# Designing a minibinder for the Morganellaceae terminase small subunit

Target, the terminase small subunit from Morganellaceae (possibly one domain): AQTDTQESAQPFNLSNYGLNDMQVRFVEEYLIDLNRTAAYRRAGYKGEGNTAYVNASRLLRNAKVSRAIRDALGERSRRVKITQD

Starting binder: NNKYNSTEIYEAIKELKKLDKDDMRGAFDRLKSLAKEVESDDKELESDFDGTVDFLEYILDDIEENDEGEDEQEISDVLDNILDILDRLEAQ

In silico complex, binder last:
């Protein structure tokens, strides 16, 4: 029978990082393609071109955002490693 | 020839740099109101100004929701960025 794999460990959950709604959306968008400028704009922040890049870079340096991304990428890597057994 | 009061914008930014993060909302609202009047033939520079002021608002909104010790460094960096862009707008 199919196992419910989201129950073997807590699914990765952004709600424990103290992120506001915009920051959560930025993290989610960033994790799609690792493109800070595109993620910034897709998350709904204002600004274009270089401003978007600079402000996205500020978001990436925010301690809460940085930690959430680092942990999410780590979880993604562990999932790949598990499936390669 | 400016269509906006750059002196008041500079003063609002100076006030923000001196205020505790918990007391910034009033001075920020003044900055935001003044910033709406900023126009430039250099649309990229105008967009840079608008976007950077908006980003400060996002930081302040975050602070009001959560306690973020590192946000004071981000506030200082963003305020300096706004000043730099304003200096460039004034040099045109």
């Amino acid at each position: 029978a199919q196992t419910d794999t989201q129950e073997s460990a807590q699914p990765f959950n952004l709600s424990n990082y103290g992120l506001n709604d915009m920051q959560v959306r930025f993290v989610e968008e960033y994790l799609i393609d690792l493109n800070r400028t595109a993620a910034y704009r897709r998350a709904g922040y204002k600004g274009e071109g270089n401003t978007a890049y600079v402000n996205a870079s500020r978001l990436l340096r925010n301690a809460k955002v940085s930690r959430a991304i680092r942990d999410a990428l780590g979880e993604r890597s562990r999932r790949v490693k598990i499936t390669q057994d | 020839n400016n269509k906006y009061n750059s002196t008041e914008i500079y003063e609002a930014i100076k006030e923000l740099k001196k205020l505790d993060k918990d007391d910034m909302r009033g001075a920020f609202d003044r900055l935001k109101s003044l910033a709406k009047e900023v126009e430039s033939d250099d649309k990229e520079l105008e967009s840079d100004f608008d976007g950077t002021v908006d980003f400060l608002e996002y930081i302040l909104d975050d602070i009001e929701e959560n306690d973020e010790g590192e946000d004071e460094q981000e506030i200082s960096d963003v305020l300096d960025n706004i000043l730099d862009i304003l200096d460039r707008l004034e040099a045109q």

All structures and binding outcomes here are computed predictions, and none has been measured.

## Round 1: F55H

Binder F55, on helix 3, rests against target Y40, Y45, N55, R58 and L59. Does F55H improve binding?

Prediction: No, it's roughly neutral, so the starting design remains the parent. Histidine hydrogen-bonds to target Y40 but loses Y45 and R58, and binder D54 leaves target K46. The gain may offset the losses.

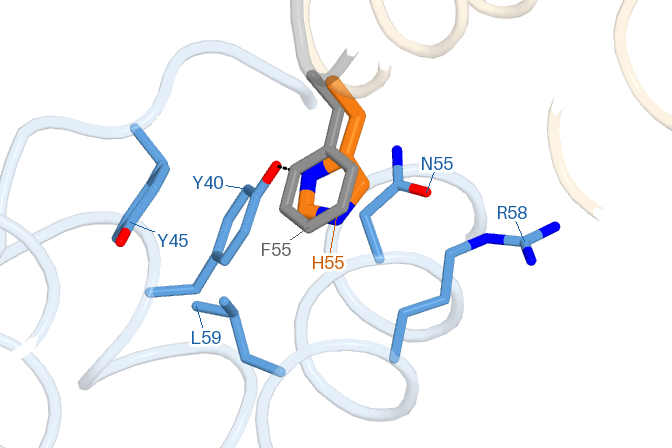
F55H beside target Y40, Y45, N55, R58 and L59, with the old side chain gray, the new orange and target residues blue. Only one of the repeated predictions is pictured each time, with dashes for its possible hydrogen bonds; the discussion ignores those that don't recur across predictions.

## Round 2: D54N and E74R

Binder D54 (helix 3) lies against target K46, and E74 (helix 4) grazes target R58. Is the D54N/E74R variant worth pursuing?

Prediction: No, it binds far worse and is dropped. The asparagine keeps the K46 contact, while the arginine only brushes target Q23 and N62. Both mutations remove negative charge near basic target residues, a plausible shared cost.

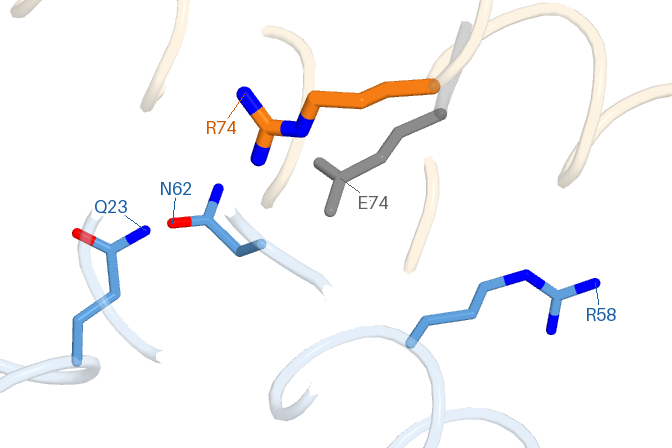
E74R with target Q23, R58 and N62.

## Round 3: E70P and E74Q

Binder loop residue E70 skims target N62, as E74 does target R58. Could you help me understand how E70P with E74Q affects recognition?

Prediction: Recognition looks essentially the same, and the parent stays. Both light contacts persist, and binder D62 gains a hydrogen bond to target N62. Neither glutamate seems essential at this stage.

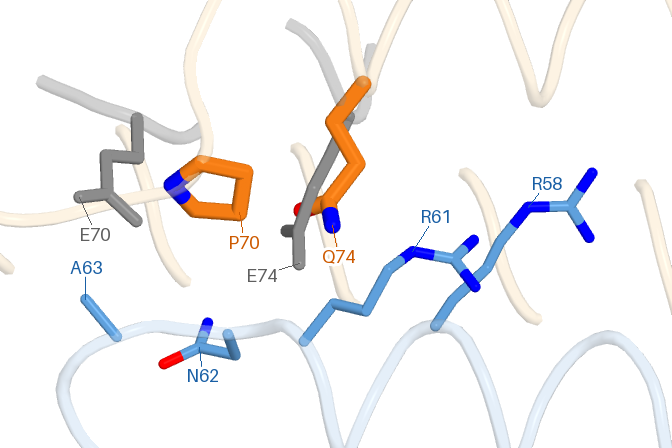
E70P and E74Q with target R58, R61, N62 and A63.

## Round 4: F55H and E68Y

Binder F55 sits in the patch around target Y40 and L59, and loop residue E68 leans on target K64. Is F55H with E68Y beneficial, detrimental or neutral?

Prediction: Strongly detrimental, so it is discarded. Histidine makes its round 1 contacts, while the tyrosine finds no lasting partner. Since F55H alone is neutral, E68Y or the combination is implicated, perhaps because a bulky ring suits this loop position poorly.

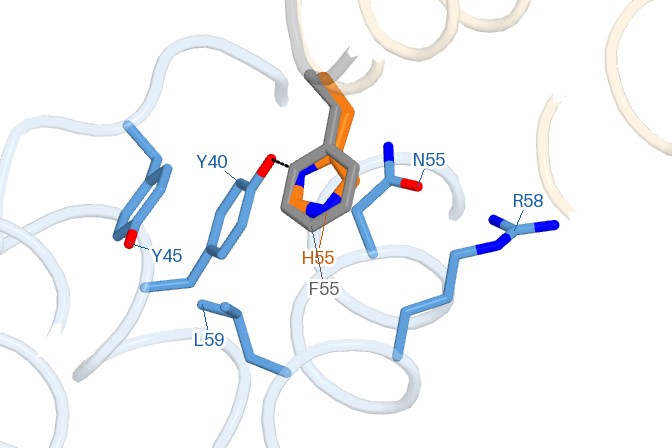
F55H among target Y40, Y45, N55, R58 and L59.

## Round 5: F55M

The ring of binder F55 touches target Y40, Y45, N55, R58 and L59. How would F55M change the interaction?

Prediction: It would strengthen it, making this the new parent. Methionine contacts target Y40, N55 and L59. Binder D54 loses its packing with target K46, but binder E44 meets target E48, and binder S47 and D48 hydrogen-bond to the backbone of target G47 and E48. A flexible, nonpolar chain may let helix 3 settle better than either ring does.

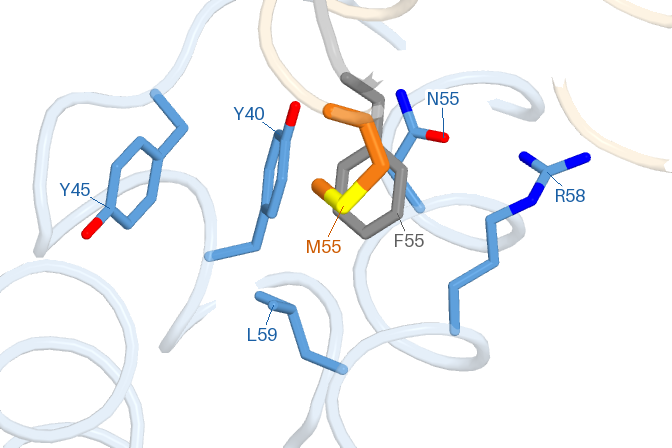
F55M among target Y40, Y45, N55, R58 and L59.

## Round 6: E44K and D62E

On the parent's helix 3, E44 touches target E48, while D62 hydrogen-bonds to target Q23 and N62 and forms a salt bridge with K64. Is the E44K/D62E version a better binder?

Prediction: No, it's a poorer binder and is set aside. The lysine still touches target E48, but the glutamate merely grazes N62, and a salt bridge from binder D54 to target K46 disappears. The longer acid may overshoot its partners, though E44K could also contribute.

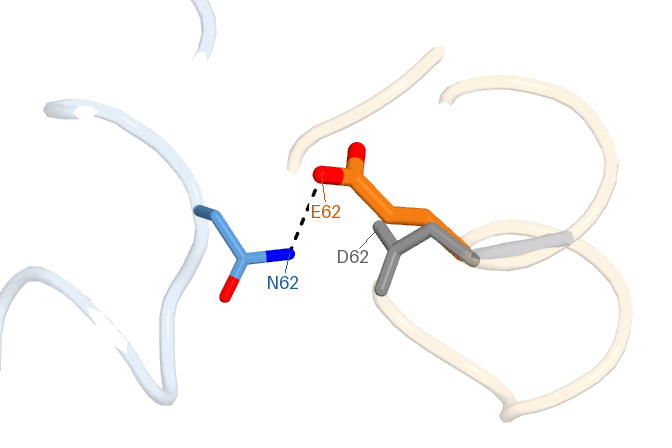
D62E near target N62, with the old binder laid onto the new pose.

## Round 7: S47R and G51K

On helix 3, binder S47 hydrogen-bonds to the backbone of target G47, and G51 lightly touches target Y40, K46 and N55. Does S47R with G51K improve binding?

Prediction: No, binding becomes far worse, and the parent stays. The model cannot place this binder reliably. Two long, positive side chains may crowd a close approach to the target's K46 loop.

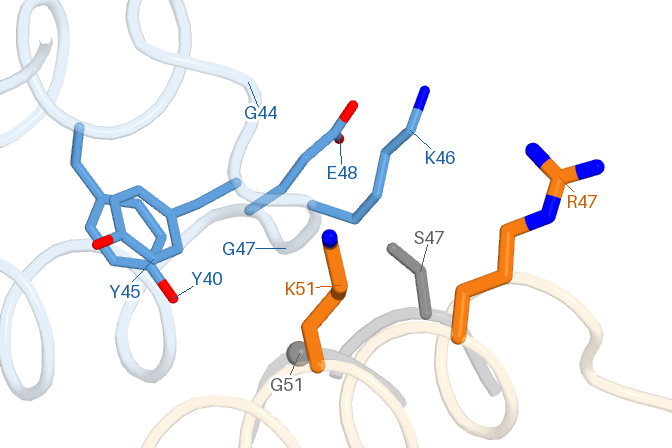
S47R and G51K with target Y40, G44, Y45, K46, G47 and E48.

## Round 8: E70Y and N81D

Binder E70 brushes target R61, and N81 (helix 4) lies against target R58 and hydrogen-bonds to it. Is the E70Y/N81D variant worth pursuing?

Prediction: Yes, it binds better and becomes the parent. The tyrosine rests on target N62 and hydrogen-bonds to the R58 backbone, while the aspartate forms a salt bridge with R58. Added surface and charge pairing could both help, and their shares are unknown.

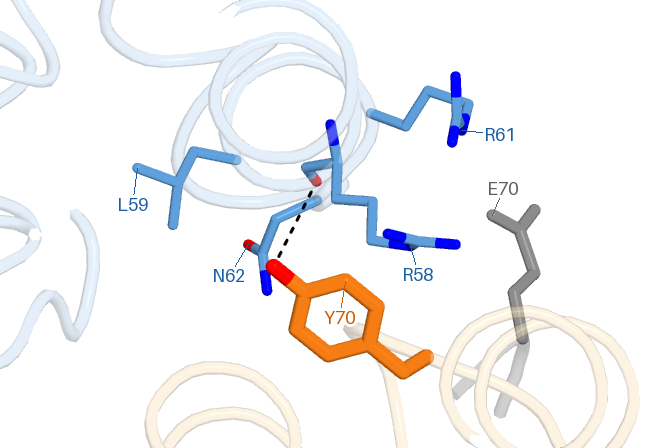
E70Y with target R58, L59, R61 and N62.

## Round 9: E44H and T52H

On helix 3, binder E44 touches target E48, and T52 hydrogen-bonds to target N55. I wonder how E44H with T52H affects recognition?

Prediction: Recognition suffers, so neither is kept. Binder H44 hydrogen-bonds to target E48, and H52 to target T51 and N55, but binder D62 loses its bond to target Q23. The contacts don't readily explain the decline.

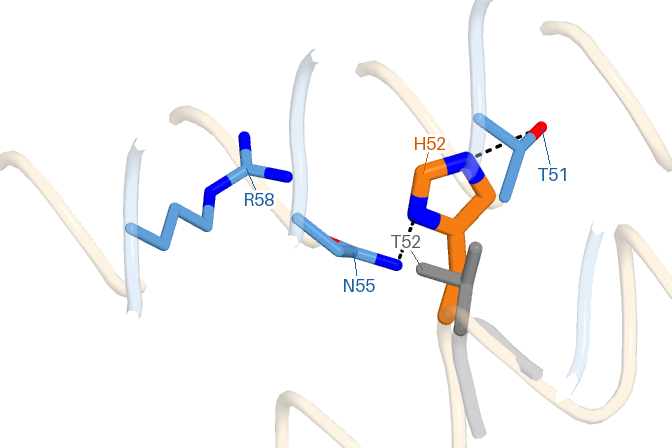
T52H with target T51, N55 and R58.

## Round 10: E65L

Binder E65, on helix 3, only skims target N20. Which label fits E65L: beneficial, detrimental or neutral?

Prediction: Neutral, and the parent is retained. Leucine makes no persistent target contact, suggesting a peripheral position.

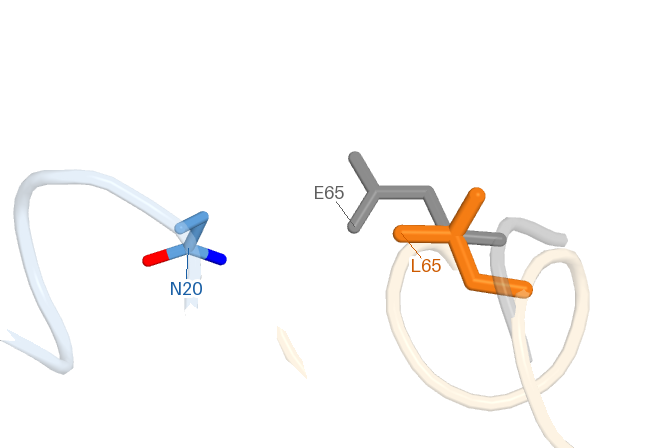
E65L near target N20.

## Round 11: Y10A and E68G

Binder Y10 (helix 1) has no regular target partner, and E68 now grazes target A63 and R67. How would Y10A with E68G change the interaction?

Prediction: It likely wouldn't change it, and neither is adopted. Neither new residue holds on to the target. The glutamate appears dispensable in this parent, which fits tyrosine's bulk being the problem in round 4.

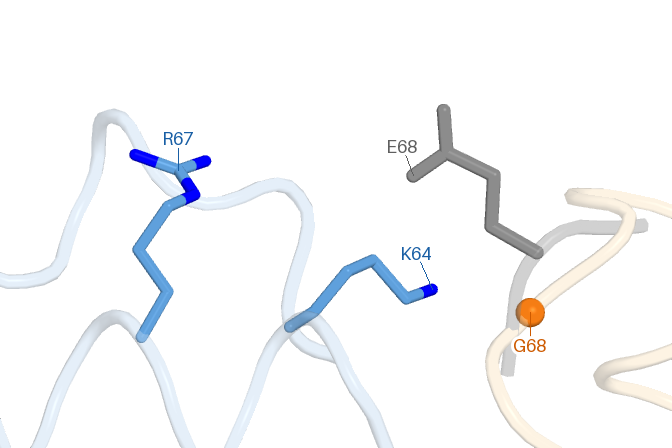
E68G near target K64 and R67.

## Round 12: D62Y and V78E

Binder D62 bonds with target Q23, N62 and K64, while V78 (helix 4) sits against target R58. Could you check whether the D62Y/V78E version beats the parent?

Prediction: No, it's a far poorer binder and is rejected. No dependable bound arrangement emerges. Replacing a short acid with a ring could break the polar network, and glutamate could spoil valine's nonpolar contact.

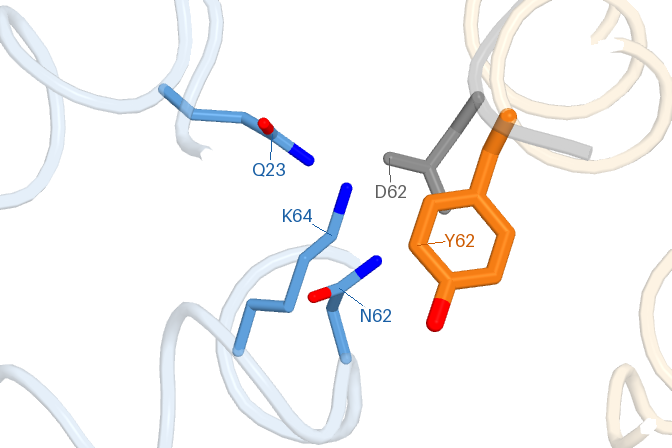
D62Y with target Q23, N62 and K64, the variant laid onto the earlier design's pose.

## Round 13: M24A and Y58E

Binder M24 (helix 2) makes no sustained target contact, and Y58 (helix 3) lies against target Y45. Does M24A with Y58E improve binding?

Prediction: Yes, and both pass into the new parent. The glutamate hydrogen-bonds to target Q23 and Y45, and binder G69 gains a backbone bond with target A63. Binder D62 gives up its hydrogen bonds to target Q23 and N62, and D54 its salt bridge to target K46. Alanine stays off the interface, so Y58E is the likelier cause, though it is not tested alone.

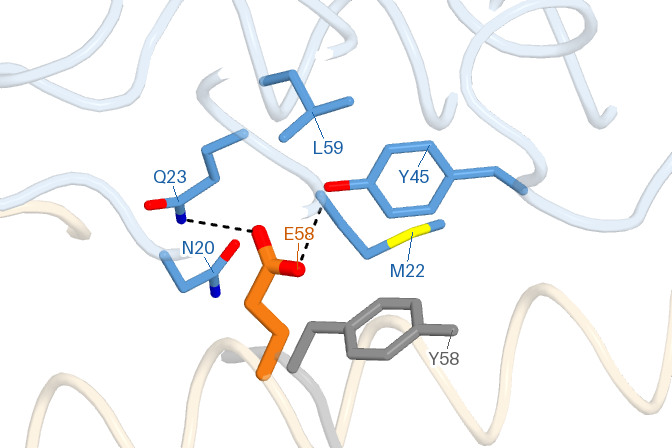
Y58E with target N20, M22, Q23, Y45 and L59.

## Round 14: G69S

Binder loop residue G69 shares a backbone hydrogen bond with target A63. Is G69S worth pursuing?

Prediction: Not for binding, which is about unchanged, so glycine stays. Serine keeps the bond, which needs no side chain. Added hydrogen bonds from binder E58 to target N20 and binder D62 to target Q23 bring no clear benefit.

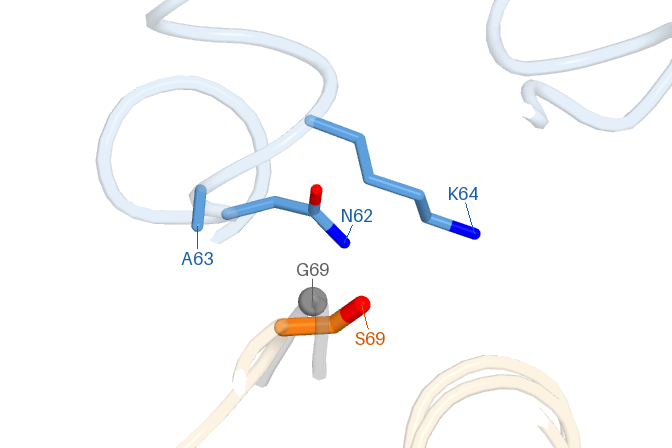
G69S with target N62, A63 and K64.

## Round 15: E74R

Binder E74 now forms salt bridges with target R58 and R61. Could you explain the effect of E74R on recognition?

Prediction: Recognition suffers, and glutamate stays. Arginine loses both bridges and only brushes target N62. Binder E65 replaces D62 and D67 as the partner of target K64, and the backbone bond to target A63 goes. Repulsion by the target's arginines would fit this and round 2, as well as the tolerance of uncharged glutamine in round 3.

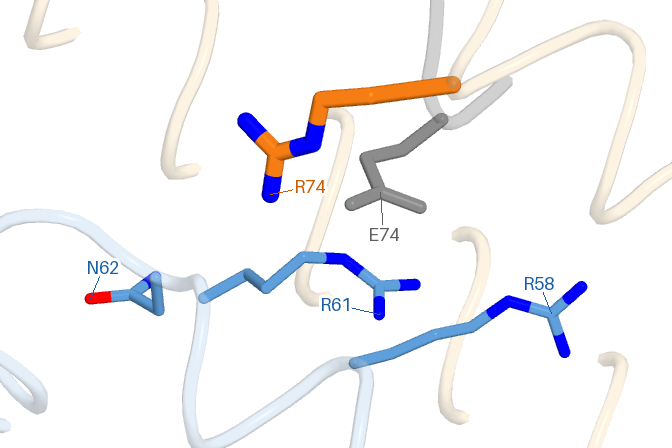
E74R with target R58, R61 and N62.

## Round 16: E58L

Binder E58 hydrogen-bonds to target Q23 and Y45. Would you label E58L beneficial, detrimental or neutral?

Prediction: Detrimental, so the parent stands. Leucine nestles against target M22 and Y45 but cannot make those hydrogen bonds. The binder's loop also loses its D67 and G69 bonds to target K64 and A63. As round 13 suggests, this site seems to favor polar bonding over packing alone.

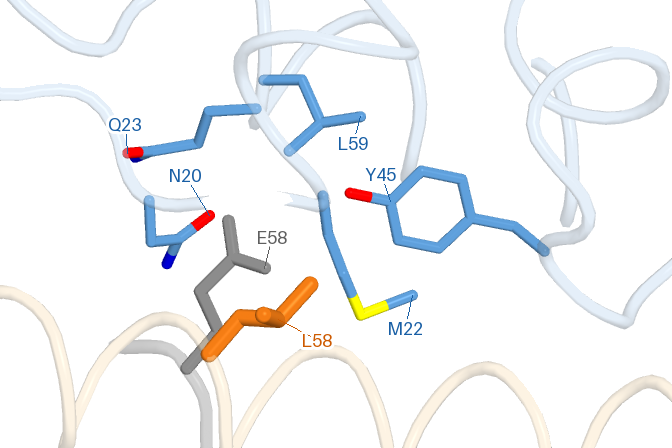
E58L with target N20, M22, Q23, Y45 and L59.

## Round 17: D48N and D77E

Binder D48 (helix 3) hydrogen-bonds to target T51 and the E48 backbone, and D77 (helix 4) has a backbone hydrogen bond to target R58. How would D48N with D77E change the interaction?

Prediction: It likely wouldn't change it, and the parent stays. Asparagine keeps the E48 bond and still touches T51, while the glutamate just grazes target R58 and R61. The lost hydrogen bonds appear to matter little.

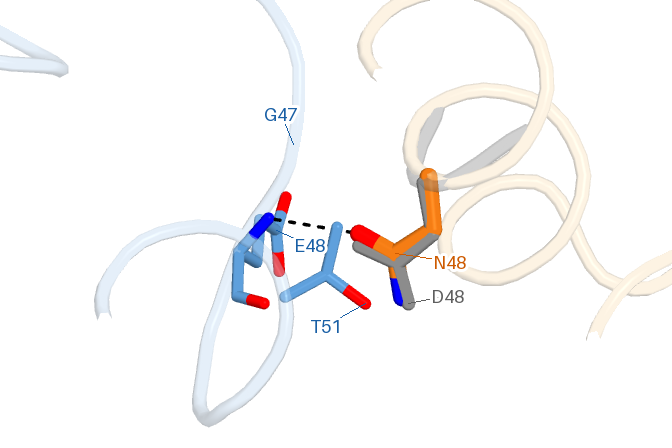
D48N with target G47, E48 and T51.

## What does this target want from a binder?

The best design comes from round 13. It carries M24A, F55M, Y58E, E70Y and N81D and is predicted to bind far better than the start.

Final binder: NNKYNSTEIYEAIKELKKLDKDDARGAFDRLKSLAKEVESDDKELESDFDGTVDMLEEILDDIEENDEGYDEQEISDVLDDILDILDRLEAQ

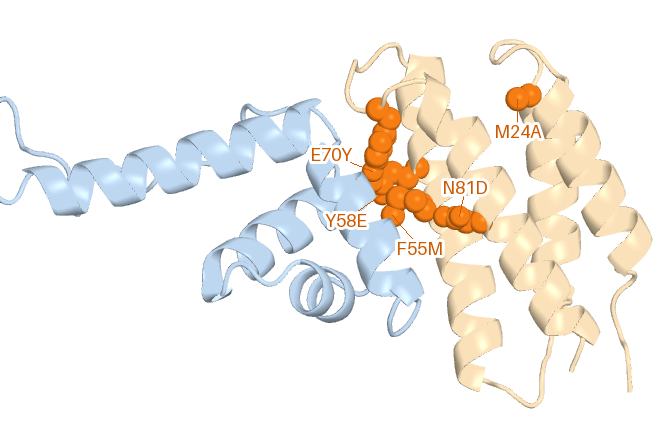
The final complex, with the target pale blue, the binder pale orange and changed side chains as orange spheres.

On binder helix 3, the predictions favor flexible, nonpolar M55 against target Y45, N55, R58 and L59, and hydrogen-bonding E58 toward target Q23 and Y45. Small residues at binder positions 47 and 51 appear to suit the target's K46 loop, while binder D48 and T52 bond with target T51 and N55.

The target's basic residues are matched by binder acids: D62 and D67 for target K64, E74 for target R58 and R61, and D81 for target R58. Binder V78 and Y70 add packing against target R58 and N62 respectively.

The predictions argue against arginine at binder position 74 and leucine at 58. With less certainty, because these mutations come in pairs, they also disfavor long basic side chains at 47 and 51, anything larger than aspartate at 62, and tyrosine at 68.